# Mutating a minibinder against ribonuclease VapC

The target was ribonuclease VapC from Chloroflexota, or possibly one domain of it, and the binder was a 75-residue miniprotein. Every structure here was computed, as was every judgment of whether a mutation helped or hurt binding; nothing was measured.

Target sequence: MTCFLDANVAIHALGNDGNAAPPCQEILNLGEAHPGACRTSAEVFQEVLHVLGRQQLRSRLAVTLRLLDGATGRNAASLLRSDVLRAATADLPPNLQARDRVHLAVMARLGITSIISTDRAFDGIPGITRLDPLTLDSWRDTVFTATP

Starting design: SKARNAYKFAMLTARHAEAAPDDEADDPLKGAIFYIRKGIRLVRKYGTTEEDRENAAELQRKLDKAERRYRRIRQ

Predicted complex (target, then binder):
């Protein structure tokens, strides 16, 4: 079973000391230690670049992108024009932000139905399971000990 | 525990900086130095065991090594 890793995991892990930072840091460690457990996409890298590209966070940017890459098996999927077009027309809740719709489109193309994310907007989407970093202990052994 | 989490994360950042070749290492080293320093503070603040003290000492050695490498690269 492969899970999709959302940008907010990396952003929290390298951000200022919120209650999500420790579990997100542990998820990056676990993803690194279990190649194939997590995957992500170029859109997630772009989101991290956008958020952390400010001058005062630039030294964090390089380490964050390297950790994200390592945690996702150095196997991030390209973003395709068809992902964006599918995201635009998908029958999804109207409050779901455009970037999250793109993540779901990439997940569908990759056959991935679980997303590790702090964003509750993914709750209640048919066929999608959100894995909350704040409850890591309840699901970590299923995700990070699984092998195909 | 908070101390063990901080140690493991600092070590993760150190490993990624160590893997970077010198011509790509400036930014990864800056990041690792920051998180190793933070990790040392957190391990010392929350650590209660001999293992925690050993982990802080290991992080200090990693920090010294990373700082020496950073100075060398920037000369």
């Amino acid at each position: 079973m492969t899970c999709f890793l959302d940008a907010n995991v990396a952003i929290h892990a390298l951000g200022n000391d919120g209650n999500a930072a420790p579990p997100c840091q542990e998820i990056l460690n676990l993803g690194e230690a279990h190649p194939g457990a997590c995957r992500t996409s170029a859109e997630v890298f772009q989101e991290v670049l956008h958020v952390l590209g400010r001058q005062q966070l630039r030294s964090r940017l390089a380490v964050t992108l390297r950790l994200l890459d390592g945690a996702t098996g150095r196997n991030a999927a390209s973003l395709l024009r068809s992902d964006v077009l599918r995201a635009a027309t998908a029958d999804l809740p109207p409050n779901l932000q455009a970037r999250d719709r793109v993540h779901l489109a990439v997940m569908a193309r990759l056959g991935i139905t679980s997303i590790i994310s702090t964003d509750r907007a993914f709750d209640g989407i048919p066929g999608i399971t959100r894995l909350d970093p704040l409850t890591l202990d309840s699901w970590r052994d299923t995700v990070f000990t699984a092998t195909p | 525990s908070k101390a063990r989490n901080a140690y493991k994360f600092a070590m993760l950042t150190a490993r990624h900086a160590e893997a970077a070749p010198d011509d790509e290492a400036d930014d990864p080293l800056k990041g690792a130095i920051f998180y190793i320093r933070k990790g040392i503070r957190l391990v010392r603040k929350y650590g209660t065991t001999e293992e925690d003290r050993e982990n802080a000492a290991e992080l200090q050695r990693k920090l010294d090594k990373a700082e020496r490498r950073y100075r060398r690269i920037r000369q």

The binder sat with two helices against a mostly helical target surface. On helix 1, F9 packed against target A13, L14, Q25 and L67, with L12 and T13 extending the contact, while N5, K8 and H16 made polar interactions. On helix 2, D27 and P28 rested on target A62 and R66, Y35 lay against target L14, and K38 formed a salt bridge with target D17.

Each candidate was built from, and compared with, the best design up to that point, called the parent sequence. Mutations always refer to the binder.

## F9Y/A19T/P28D

F9 lay against target A13, L14, Q25 and L67, A19 grazed target R66, and P28 packed on that same arginine. Of the two, the parent sequence was predicted to be by far the better binder. The candidate had no reliable docked position to inspect. Adding polar groups at packed sites may have been costly, but the mutations could not be judged separately.

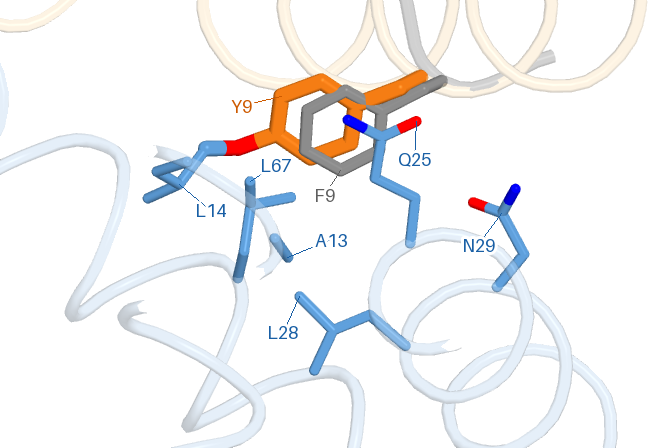
F9Y near target A13, L14, Q25 and L67, with the old side chain gray, the new one orange and target residues blue. Throughout, dashed lines are the polar contacts of just the one model drawn; the text goes by what most predictions agree on, which may be fewer bonds.

## L12K/A20G/F34E

L12 packed on target L28, N29, E32 and L67, while A20 and F34 only brushed target R66 and R60, respectively. The candidate's predicted affinity came out far behind the parent's. Again the model could not place the binder with confidence. L12K was a plausible suspect, since it put a charge beside the target's leucines, though it was not tested alone.

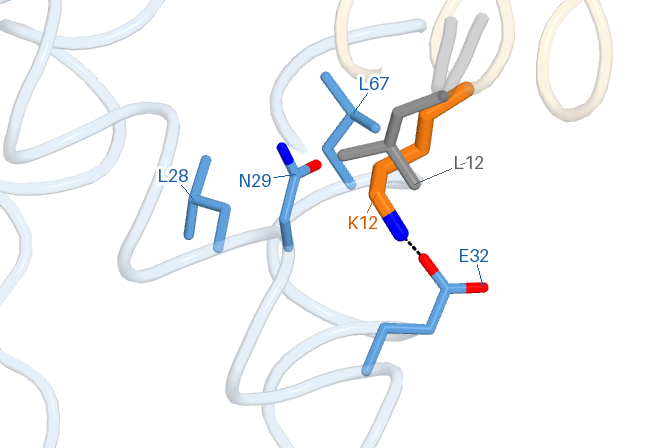
L12K with target L28, N29, E32 and L67.

## K8Q/F9V/H16F

K8 formed a salt bridge with target E26, F9 covered the patch around target L14, and H16 hydrogen-bonded to target E32 and packed on L67. These mutations appeared to leave predicted affinity much lower. The binder shifted, and although F16 packed on target L28, E32, L67 and G70, the salt bridge was gone and V9 hardly reached the surface. Valine was probably too small to stand in for the ring.

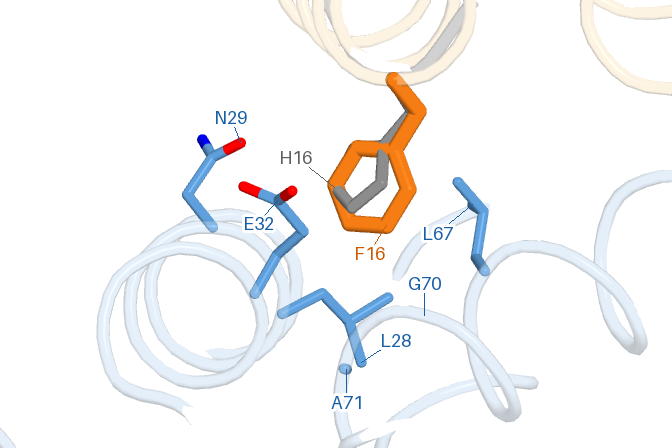
H16F near target L28, E32, L67 and G70, with the old binder laid onto the new pose.

## N5L/P28L/K30E

N5 hydrogen-bonded to target Q25, P28 rested on target R66, and K30 had no consistent partner. Together, the mutations greatly strengthened predicted binding, and the candidate became the parent sequence. Binder L5 packed on target P22, Q25 and E26, binder L28 spread across target A62, V63 and R66, and E30 met target S59. Binder F9 also reached target L28, and binder D27 moved from target A62 to R58. Broader nonpolar packing was a likely explanation, though no single mutation could take the credit.

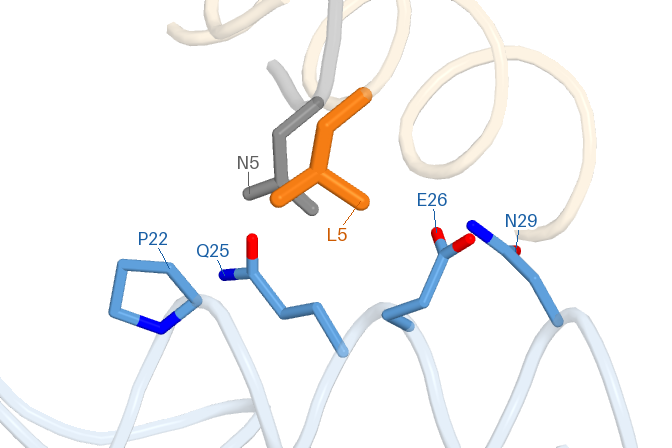
N5L with target P22, Q25, E26 and N29.

## L5H

L5 lay across target P22, Q25 and E26. The L5H candidate was predicted to bind worse. Histidine kept that packing and added hydrogen bonds to Q25 and E26, but binder F9 lost touch with target A13 and L28, and binder D27 with target R58. Hydrogen bonds to exposed groups must compete with water, and these apparently did not offset the losses elsewhere.

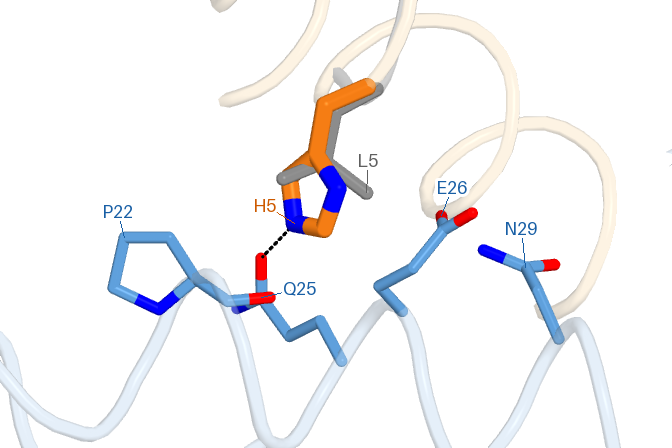
L5H with target P22, Q25, E26 and N29.

## L5R

Arginine replaced the same leucine on target P22, Q25 and E26. With L5R, predicted affinity fell. R5 only skimmed P22 and E26, forming no salt bridge, and binder F9 again let go of target L28. A bulky polar residue here seemed to unsettle neighboring packing.

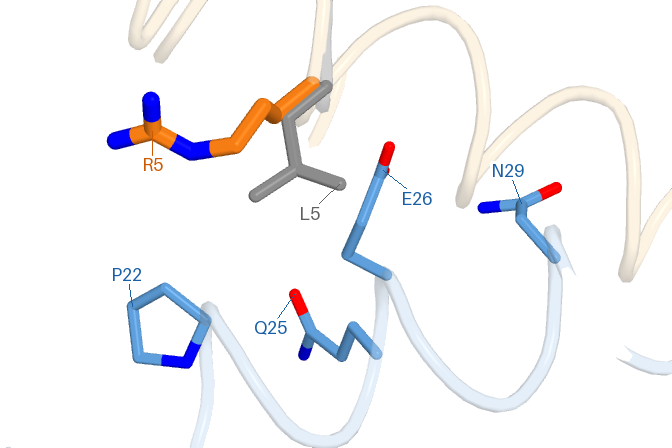
L5R with target P22, Q25, E26 and N29.

## L12R

In the parent sequence, L12 packed on target L28, E32 and L67. Between parent and candidate, the prediction strongly favored the parent. R12 made a salt bridge with target E32 and hydrogen bonds to N29, but left target L28, and binder F9 lost some of its packing. Partly burying a charge beside this hydrophobic patch probably cost more than the new bonds returned.

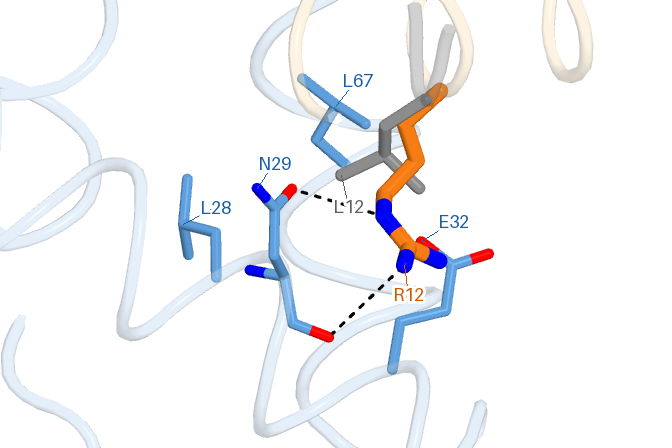
L12R with target L28, N29, E32 and L67.

## T13I

T13 made only glancing contact with target V63 and L67 in the parent sequence. The candidate's computed affinity came out ahead, and T13I was carried forward into the new parent. I13 packed on both residues, with no other contact changing. Isoleucine keeps threonine's branched shape but trades the hydroxyl for more hydrocarbon, which likely suited these nonpolar neighbors.

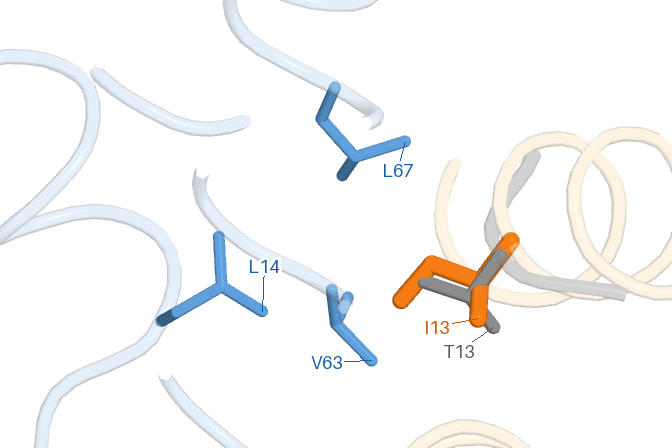
T13I with target L14, V63 and L67.

## K8L/A19R/A20V

K8 by now barely reached target N29, and A19 and A20 grazed target R66. The mutations seemed to leave predicted affinity about where it was, so the parent sequence was kept. L8 stayed marginal, V20 packed on target R66, and R19 formed a salt bridge with target E32 while approaching the like charge of target R74. Gains and penalties at this rim may have cancelled.

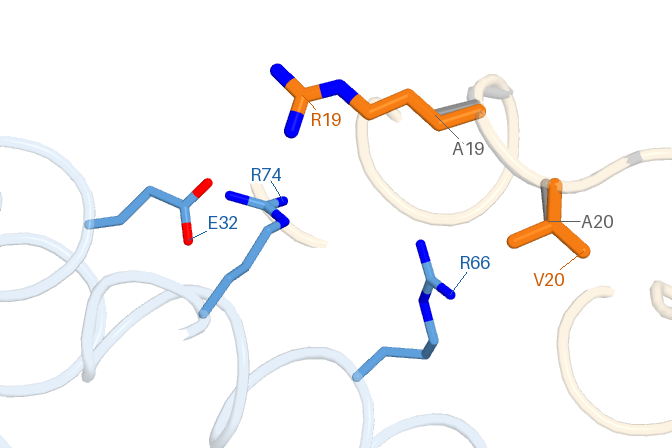
A19R and A20V with target E32, R66 and R74.

## H16A

H16 hydrogen-bonded to target E32, shared a backbone hydrogen bond with target R66, and packed on R66 and L67. H16A left predicted binding essentially as it was and was not adopted. A16 scarcely touched the target, but binder L12 regained target L28 and binder E24 formed a salt bridge with target R66. Either these compensated or the histidine had contributed less than its contacts suggested.

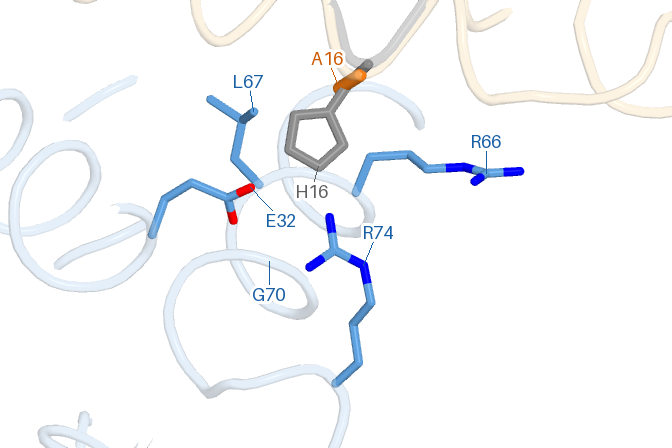
H16A with target E32, R66, L67, G70 and R74.

## F9Y/E30D/Y35F

F9 packed on target A13, L14, Q25, L28 and L67, and E30 on target S59. Y35 hydrogen-bonded to the backbone of target L14 and packed on L14 and V63. The candidate was predicted to bind far worse. Y9 hydrogen-bonded to the backbone of target A13 but stopped packing on A13, L14 and L28. F35 kept its packing without the hydrogen bond, and D30 still met target S59. Adding one hydroxyl, removing the other, or both could have been responsible.

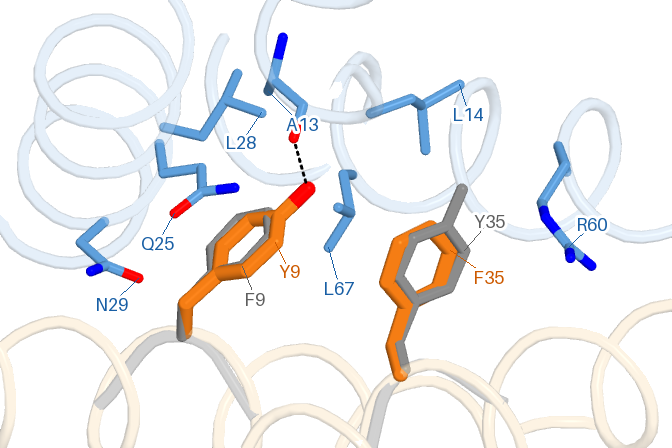
F9Y and Y35F near target A13, L14, Q25, R60 and L67.

## L5A

This mutation shortened the leucine lying on target P22, Q25 and E26. With L5A, expected affinity held steady, and the parent sequence stayed. A5 had no lasting contact, but binder K8 recovered its salt bridge with target E26 and binder L12 packed on target L28. The leucine's own packing therefore looked replaceable.

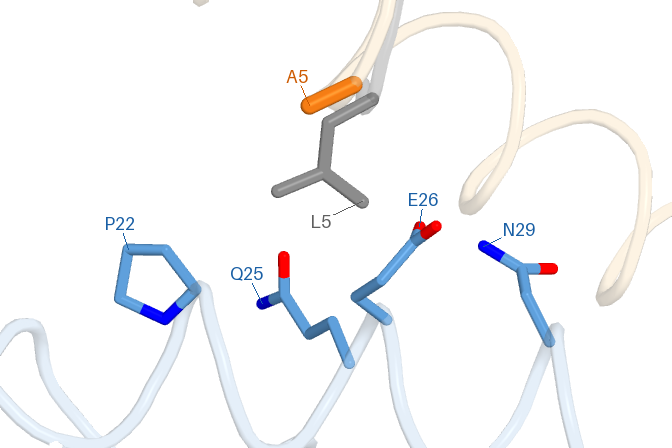
L5A with target P22, Q25, E26 and N29.

## I13F/H16Y/A20Y

I13 packed on target V63 and L67, H16 engaged target E32, R66 and L67, and A20 brushed target R66. Of the two designs, the parent was the much better predicted binder. F13 additionally reached target L14 and Y20 hydrogen-bonded to target R66, but Y16 lacked the histidine's hydrogen bonds and binder F9 left target A13. Since H16A had been tolerated, crowding by the large rings seemed likelier than the lost bonds as a cause.

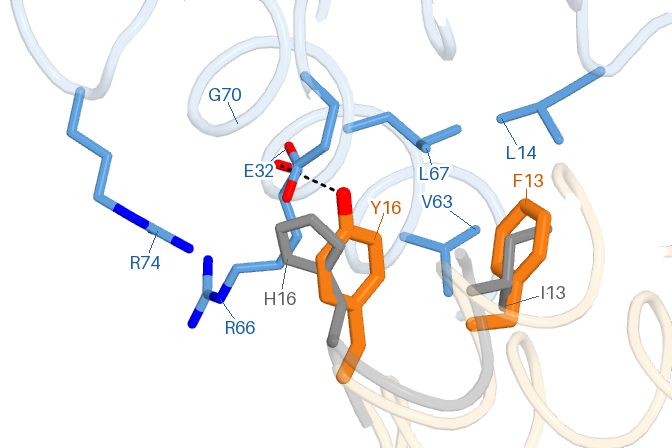
H16Y and I13F near target L14, E32, V63, R66 and L67.

## L5M

Methionine took the place of the leucine contacting target P22, Q25 and E26. Predicted affinity came out about even, and the parent sequence was retained. M5 packed only on P22, while the salt bridge from binder K8 to target E26 returned. Position 5 appeared to accept nonpolar side chains of varied size.

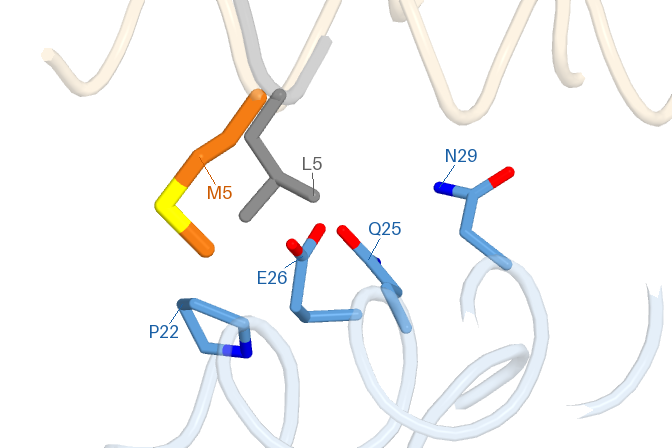
L5M with target P22, Q25, E26 and N29.

## A32I

Binder A32, on helix 2, just grazed target V63. A32I appeared to lower predicted affinity. I32 made no closer contact, while binder I13 lost its packing on V63 and binder L5 its packing on target Q25. The added bulk may have displaced helix 1.

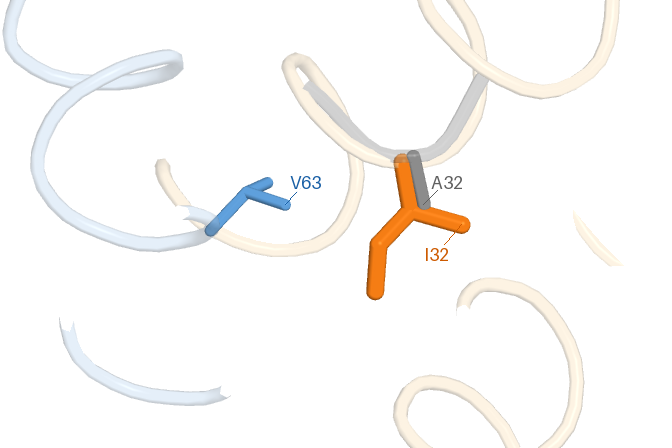
A32I with target V63.

## L12I/A19K/L28M

L12 packed on target N29, E32 and L67, A19 skimmed target R66, and binder L28 covered target A62, V63 and R66. The mutations left computed binding roughly unchanged and were not kept. I12 and M28 preserved the leucines' contacts, while K19 sat near the positive charge of target R74. Similarly sized hydrophobic residues seemed acceptable at both leucine sites.

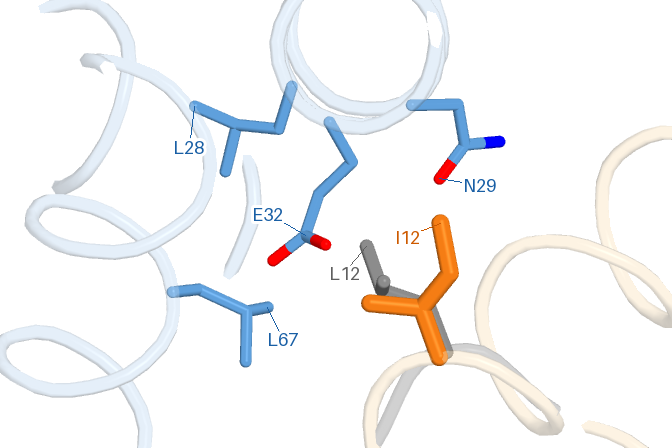
L12I with target L28, N29, E32 and L67.

## The final design

The best design carried N5L/T13I/P28L/K30E. It was predicted to bind far better than the starting design, with a confidently modelled interface.

Final sequence: SKARLAYKFAMLIARHAEAAPDDEADDLLEGAIFYIRKGIRLVRKYGTTEEDRENAAELQRKLDKAERRYRRIRQ

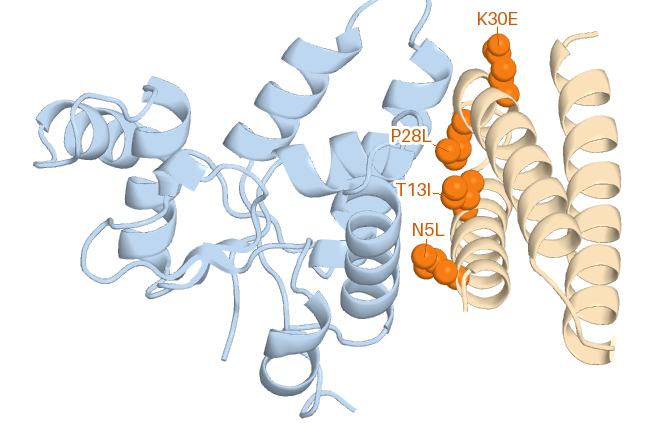
The whole final complex, with the target pale blue, the binder pale orange and side chains that differ from the start as orange spheres.

## What this target wants from a binder

The predictions favored nonpolar coverage of target L14, L28, V63 and L67. Binder F9, L12 and I13 carried this on helix 1, supported by binder L28 and Y35 on helix 2. Position 13 gave the clearest single gain, preferring isoleucine to threonine. Position 12 suited leucine or isoleucine, and position 28 leucine or methionine. Every candidate that replaced F9 or Y35 fared much worse, although always alongside other mutations.

The edges were more forgiving. Position 5 accepted leucine, methionine or alanine, and position 16 histidine or alanine. Binder D27 formed a salt bridge with target R58 and E30 rested on target S59, but neither was tested alone.

The predictions argued against a positive charge at position 12, histidine or arginine at 5, extra bulk at 32, and aromatic rings introduced together at 13, 16 and 20. New hydrogen bonds and salt bridges did not improve predicted binding when the packing around F9 was lost in exchange.